A nanobody against a phage gp6-like head-tail connector protein

One leucine stands out on our target, a phage gp6-like head-tail connector protein from Eubacteriales. It lies on a helix where the binding loops of our starting nanobody converge.

Here is the target: MPIPEEYQDLVRSYCQEPEPDEADLLALNQAWDSSAAYLEGAGVSRPPVENVARTALWLGVMLPMVLDGYDQRGAQFEQGKLQDNPVFRRKLVQLKLTEPLPEEAGP

And the starting nanobody: QVQLQESGGGLVQAGGSLRLSCAASGRTSGIQFLGWFRQAPGKEREFVTAIFVKLGSSNYADSVKGRFTISRDNAKNTAYLQMNSLKPEDTAVYYCAGSTTFEFKGPEDYDYWGQGTQVTVSS

Predicted starting complex, target first:
Amino acid sequence: MPIPEEYQDLVRSYCQEPEPDEADLLALNQAWDSSAAYLEGAGVSRPPVENVARTALWLGVMLPMVLDGYDQRGAQFEQGKLQDNPVFRRKLVQLKLTEPLPEEAGP
Amino acid sequence: QVQLQESGGGLVQAGGSLRLSCAASGRTSGIQFLGWFRQAPGKEREFVTAIFVKLGSSNYADSVKGRFTISRDNAKNTAYLQMNSLKPEDTAVYYCAGSTTFEFKGPEDYDYWGQGTQVTVSS
Repeated sequence: MPIPEEYQDLVRSYCQEPEPDEADLLALNQAWDSSAAYLEGAGVSRPPVENVARTALWLGVMLPMVLDGYDQRGAQFEQGKLQDNPVFRRKLVQLKLTEPLPEEAGP
Repeated sequence: QVQLQESGGGLVQAGGSLRLSCAASGRTSGIQFLGWFRQAPGKEREFVTAIFVKLGSSNYADSVKGRFTISRDNAKNTAYLQMNSLKPEDTAVYYCAGSTTFEFKGPEDYDYWGQGTQVTVSS
């Protein structure tokens, strides 16, 4: 999945790539997709943007993961280095423990 | 390297409206949240509202929800606080603030502050 339109400027700014060429944009989209998939697999859903507090917390985990994946493009990324960061771990644990209950049956 | 300047304060009767502006200048690209705080005499600064700059979504203190609206003009690096249905308890100095992190609710979360603008709501 590519970076959602609402997050494109934020991701580009955070990754210090305000005007990415096509290859850089592809790499940003891949880093986003991999990071989002990791969080979903860990039981952390992307919050609606209207939930500002949870979105801010989620981005505090998501954006470092995207940057890390983007900075390592074309190289073997060593798994677990960001996972060993204690600030990152605390935020991720908070997200998991506070994941909202499902509000509606899906489609 | 960021300067914030509030404007639009003044005296208004209860039930009235005011619109505050916060102009940001300097190196604003790192600001994640623009917020408004207020401080009444003898009280601590309290959170009023904040807008997530890149996303446009907003958070409000319960005491102002439904009466105040924060908005932003991206082209002018200016945030606005529309204050409707004003009450005497809204009387305070209003401060614009900018956070460079994803923390936004406390005064300690903000790196840049304006000088403040007085809002006085008379009965």

Every structure and effect we discuss is a computed prediction, with nothing measured. Numbering runs sequentially along each chain, so our leucine is the target's Leu10. Each design makes substitutions in the nanobody and is compared with the parent, the best design so far.

We begin with S58D and F104R. Ser58 in CDR2 grazes the target's Val52, while Phe104 in CDR3 rests against Val52 and Ala53. The modelled interaction gets much weaker, and no reliable binding arrangement emerges. Charges probably suit this nonpolar patch poorly, though either could be responsible.

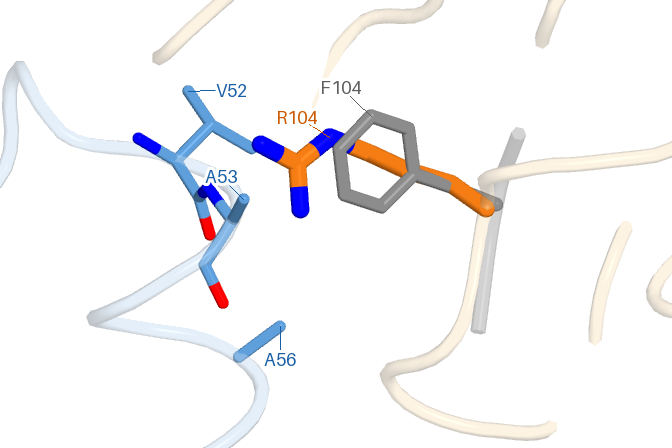
F104R on the parent's pose near Val52, Ala53 and Ala56, with the old side chain gray, the new one orange and target residues blue. Only one of the repeated predictions is pictured each time, with dashes for its possible hydrogen bonds; the description keeps to bonds found in a majority of the models.

Next come F52R and S57L, both in CDR2. Phe52 lies against the target's Leu10 and Leu59, and Ser57 hydrogen-bonds to the backbone of its Val49, in a loop. The pair is predicted to destabilize the complex greatly, leaving its geometry uncertain. Arginine would bring charge among leucines, and a leucine side chain cannot make serine's bond.

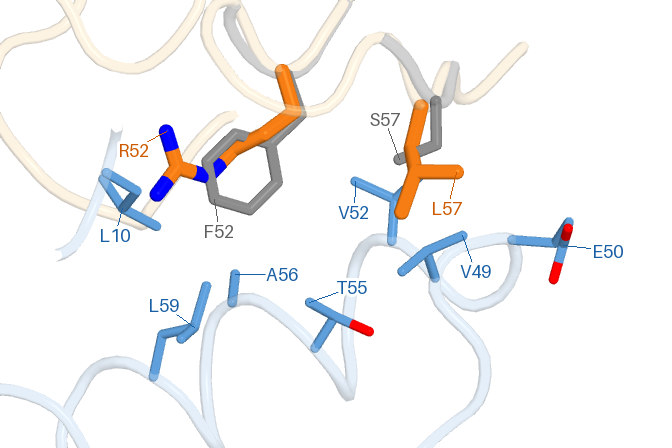
F52R and S57L on the parent's pose near the target's Leu10, Val49 and Leu59.

Now F52R is paired with S58V, replacing the ring on the target's leucines and the serine that brushes Val52. Again the modelled interaction is far weaker, with no dependable placement. Suspicion falls on the shared arginine.

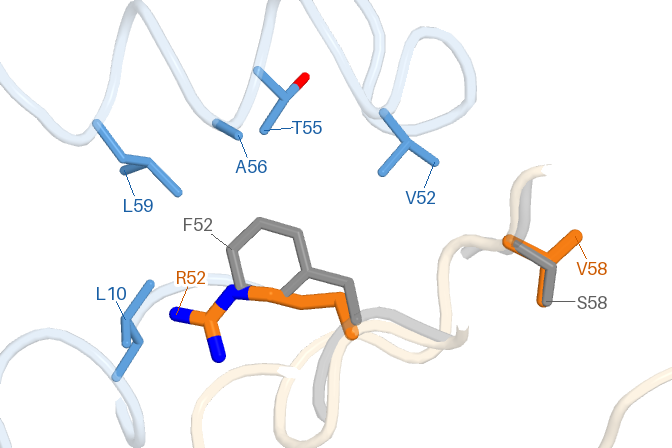
F52R and S58V on the parent's pose near the target's Leu10, Val52 and Leu59.

Take S57I with F102Y. Ser57 holds the target's Val49 backbone, and Phe102 in CDR3 nestles against Leu10, Ala56 and Leu63. Strong destabilization is predicted, and the nanobody has no settled position. Losing a hydrogen bond or burying a hydroxyl could each explain it.

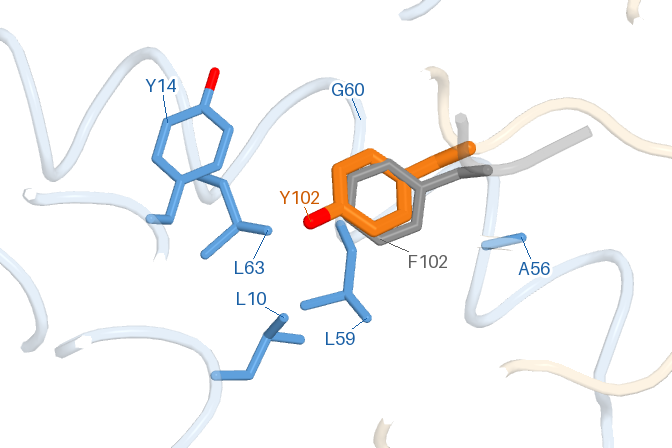
F102Y among the target's Leu10, Tyr14, Ala56 and Leu63.

F52E and S58W return us to the phenylalanine on the target's Leu10 and Leu59 and the serine near Val52. The modelled interaction weakens sharply, without a trustworthy structure. A carboxylate would pay to shed water here, and tryptophan may be too bulky.

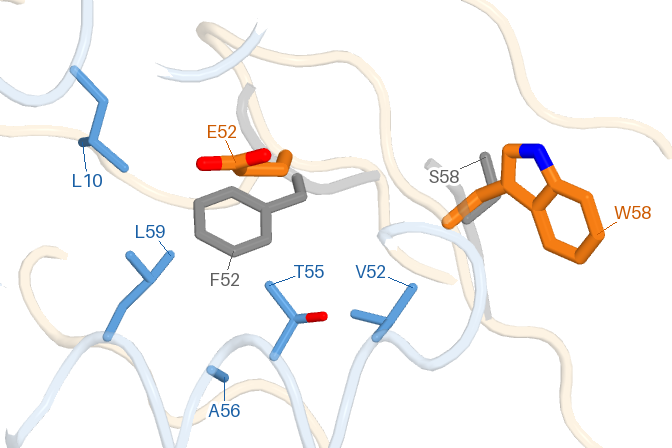
F52E and S58W on the parent's pose near the target's Leu10, Val52 and Leu59.

Let us move to CDR1 with S29D and Q32Y. Ser29 has no lasting contact, and Gln32 just reaches the target's Leu10. These substitutions are predicted to stabilize the complex greatly, and the design becomes the parent. Tyr32 now leans on Leu10, and Asp29 grazes the target's Ser13. Phe52 also gains the target's Ala56, and Phe102 gains Tyr14 and Gly60. The added ring plausibly extends the hydrophobic surface, although we cannot separate its effect from the aspartate's.

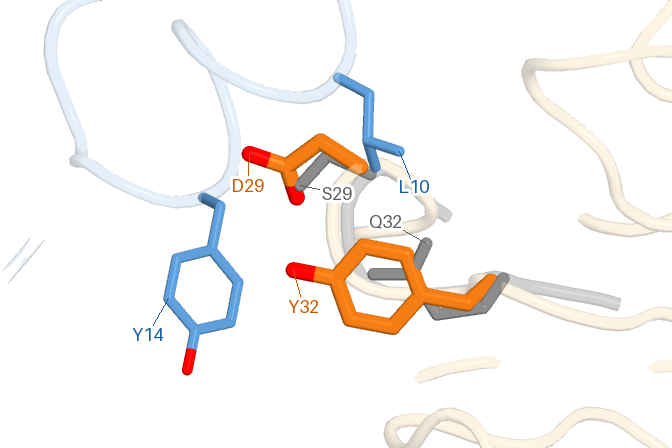
Q32Y and S29D beside the target's Leu10 and Tyr14.

Consider F52Y and K54N in CDR2. Phe52 covers the target's Leu10, Ala56 and Leu59, and Lys54 lies along Leu10. The modelled interaction becomes much weaker, and the arrangement is unresolved. The hydroxyl may lack a partner, and asparagine offers less hydrocarbon than lysine.

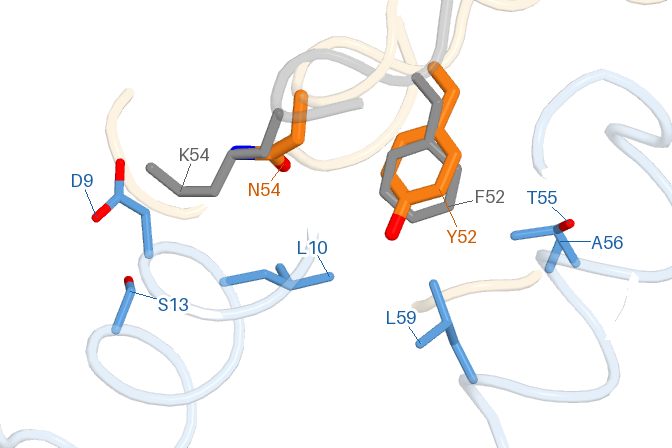
F52Y and K54N near the target's Leu10, Ser13 and Leu59.

Here we combine S57L with F102Y. Ser57 still bonds to the target's Val49, while Phe102 sits among Tyr14, Ala56, Leu59, Gly60 and Leu63. The prediction is a greatly destabilized complex with no clear geometry. This echoes the isoleucine version, and again either position could be responsible.

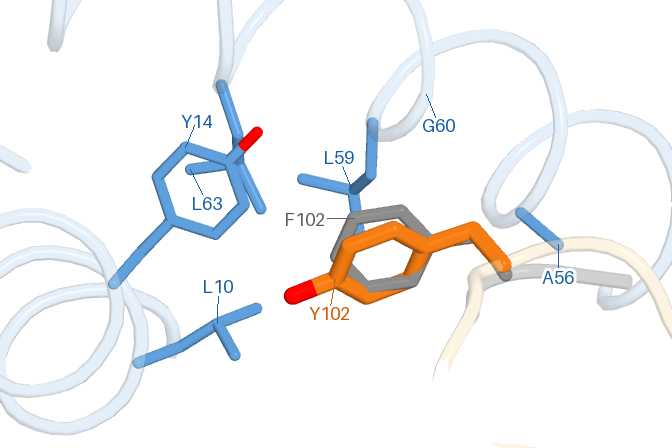
F102Y near the target's Tyr14, Leu59, Gly60 and Leu63.

Y32G and F52Y change two rings that touch the target's Leu10, with Phe52 also meeting Ala56 and Leu59. The modelled interaction gets far weaker and yields no reliable placement. Glycine removes the side chain entirely, which probably compounds any cost of the hydroxyl at 52.

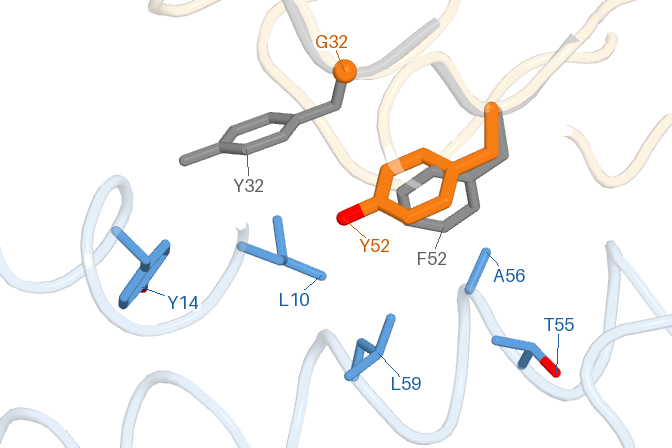
F52Y and Y32G on the parent's pose near the target's Leu10, Tyr14 and Leu59.

What about Y32M with L55E? Tyr32 rests on the target's Leu10, and Leu55 in CDR2 on its Tyr7. Together they are predicted to destabilize the complex severely, leaving the binding mode uncertain. Methionine lacks the flat ring, and glutamate may be repelled by the target's nearby Glu6.

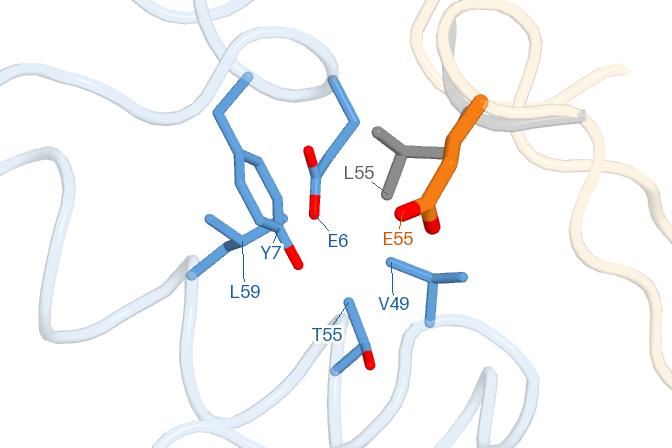
L55E on the parent's pose near the target's Glu6 and Tyr7.

Y32L and L55N alter those same contacts with the target's Leu10 and Tyr7. Once more the modelled interaction is much weaker, with no dependable structure. Asparagine is neutral, so repulsion cannot explain both designs. Losing the ring at 32 or the greasy contact at 55 could.

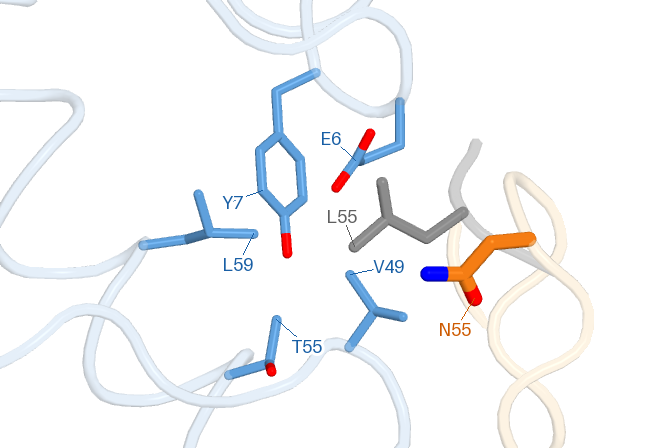
L55N near the target's Glu6, Tyr7 and Leu59.

Now we try L34V and K54Y. Leu34 in CDR1 stays clear of the target, while Lys54 touches its Leu10. The modelled interaction gets stronger, giving us a new parent. Tyr54 spreads over the target's Asp9, Leu10 and Ser13 and hydrogen-bonds to Ser13, although Phe52 loses Ala56. Val34 makes no steady contact, so the tyrosine is the likelier contributor, though it is not tested alone.

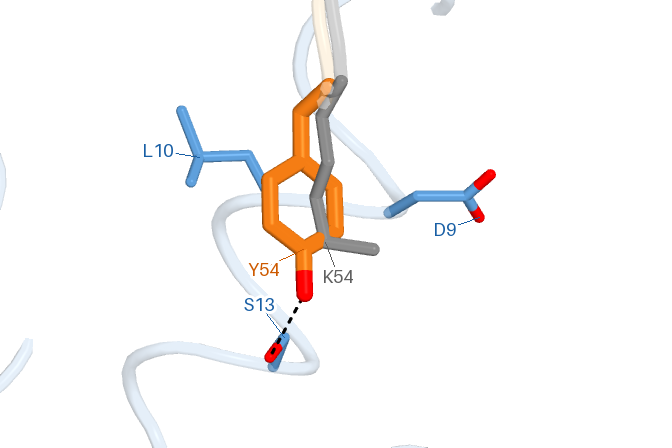
K54Y beside the target's Asp9, Leu10 and Ser13.

F52R now appears by itself, replacing the ring against the target's Leu10 and Leu59. It is predicted to destabilize the complex greatly, and no credible arrangement remains. So arginine alone is enough, presumably because its charge is poorly accommodated between nonpolar surfaces.

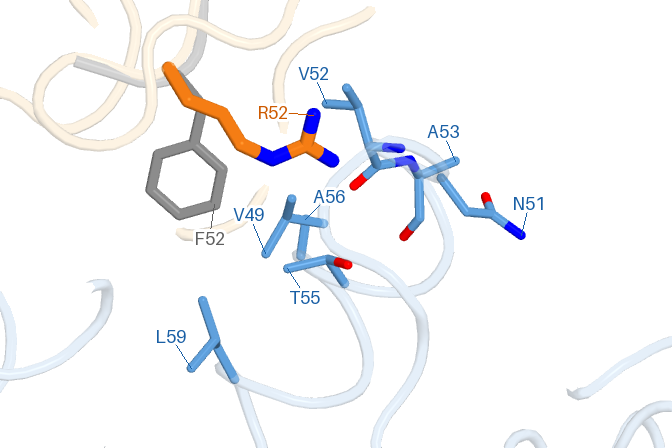
F52R on the parent's pose near the target's Val52, Thr55, Ala56 and Leu59.

Our next substitutions are Y54Q and F104L. Tyr54 spans the target's Asp9, Leu10 and Ser13, and Phe104 covers Val52, Ala53 and Ala56. The modelled interaction gets weaker. Gln54 keeps only Leu10, without the hydrogen bond, and Leu104 keeps only Ala56. Both smaller side chains seem to leave useful surface uncovered.

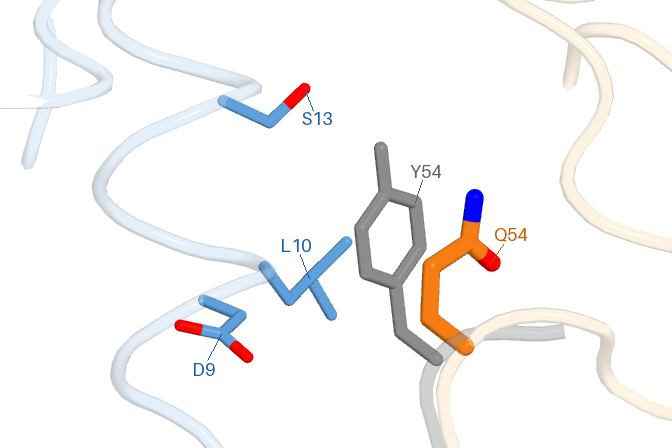
Y54Q beside the target's Asp9, Leu10 and Ser13.

Y54H and S57N change the residues that hydrogen-bond to the target's Ser13 and Val49, respectively. This design is predicted to destabilize the complex. Asn57 preserves the backbone bond and adds contact with the target's Val52, but His54 touches only Leu10, which Phe102 now loses. Histidine's shorter reach is a plausible cause.

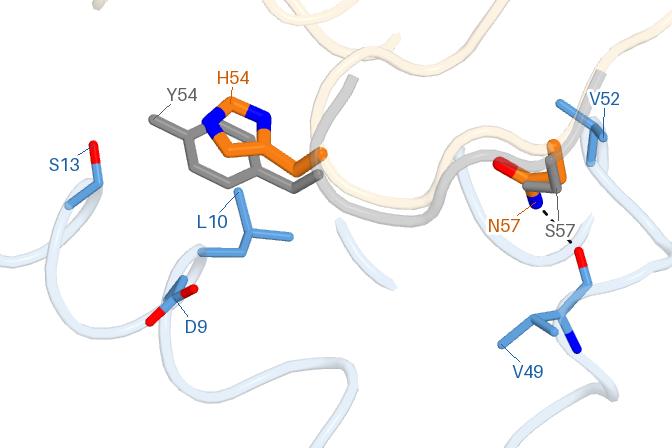
Y54H and S57N near the target's Leu10, Ser13, Val49 and Val52.

We turn to F52L, a lone substitution of the ring lying on the target's Leu10 and Leu59. The modelled interaction gets stronger, and we keep it. Leu52 only skims the target's Thr55 and Leu59, while Tyr32 gains contact with Tyr14. Its own contacts do not explain the gain. Perhaps a smaller, still nonpolar side chain lets neighbouring residues settle.

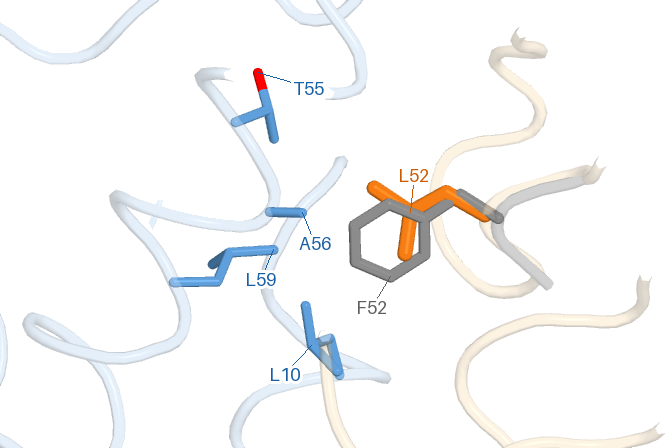
F52L near the target's Leu10, Thr55, Ala56 and Leu59.

That design is the best overall, carrying S29D, Q32Y, L34V, F52L and K54Y. Its modelled interaction is far stronger than the starting one, and its interface is predicted with confidence.

Its sequence is: QVQLQESGGGLVQAGGSLRLSCAASGRTDGIYFVGWFRQAPGKEREFVTAILVYLGSSNYADSVKGRFTISRDNAKNTAYLQMNSLKPEDTAVYYCAGSTTFEFKGPEDYDYWGQGTQVTVSS

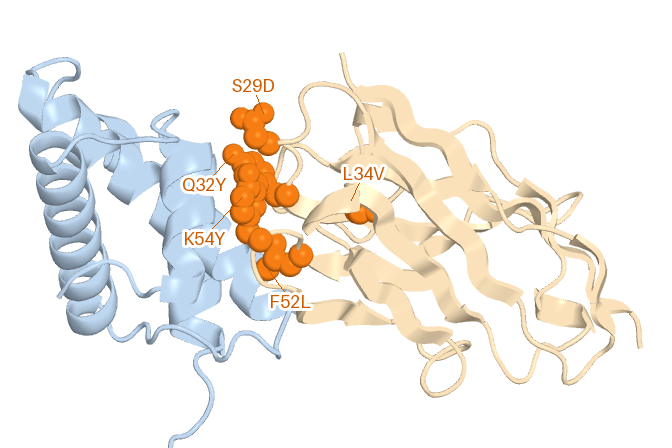
The final complex, with the target pale blue, the nanobody pale orange and side chains that differ from the start as orange spheres.

So what does this target want? The predictions favor aromatic coverage of its nonpolar helical face. The nanobody's Tyr32, Tyr54 and Phe102 gather around the target's Leu10, with Phe102 extending to Tyr14, Ala56, Leu59 and Leu63. The nanobody's Phe33 and Phe104 cover the target's Val52 and Ala56, its Leu55 meets Tyr7, and its position 52 does best with a modest hydrophobic side chain.

Polar groups fit where they have partners. In the final model, Tyr54 and the backbone of Asp29 hydrogen-bond to the target's Ser13, Ser57 bonds to its Val49 backbone, and Glu103 forms a salt bridge with its Lys91.

The clearest thing to avoid is arginine at nanobody position 52. More tentatively, because the evidence comes from paired substitutions, the predictions disfavor glutamate or tyrosine there, a hydroxyl at 102, polar residues at 55, purely nonpolar ones at 57, and giving up the large rings at 32, 54 and 104.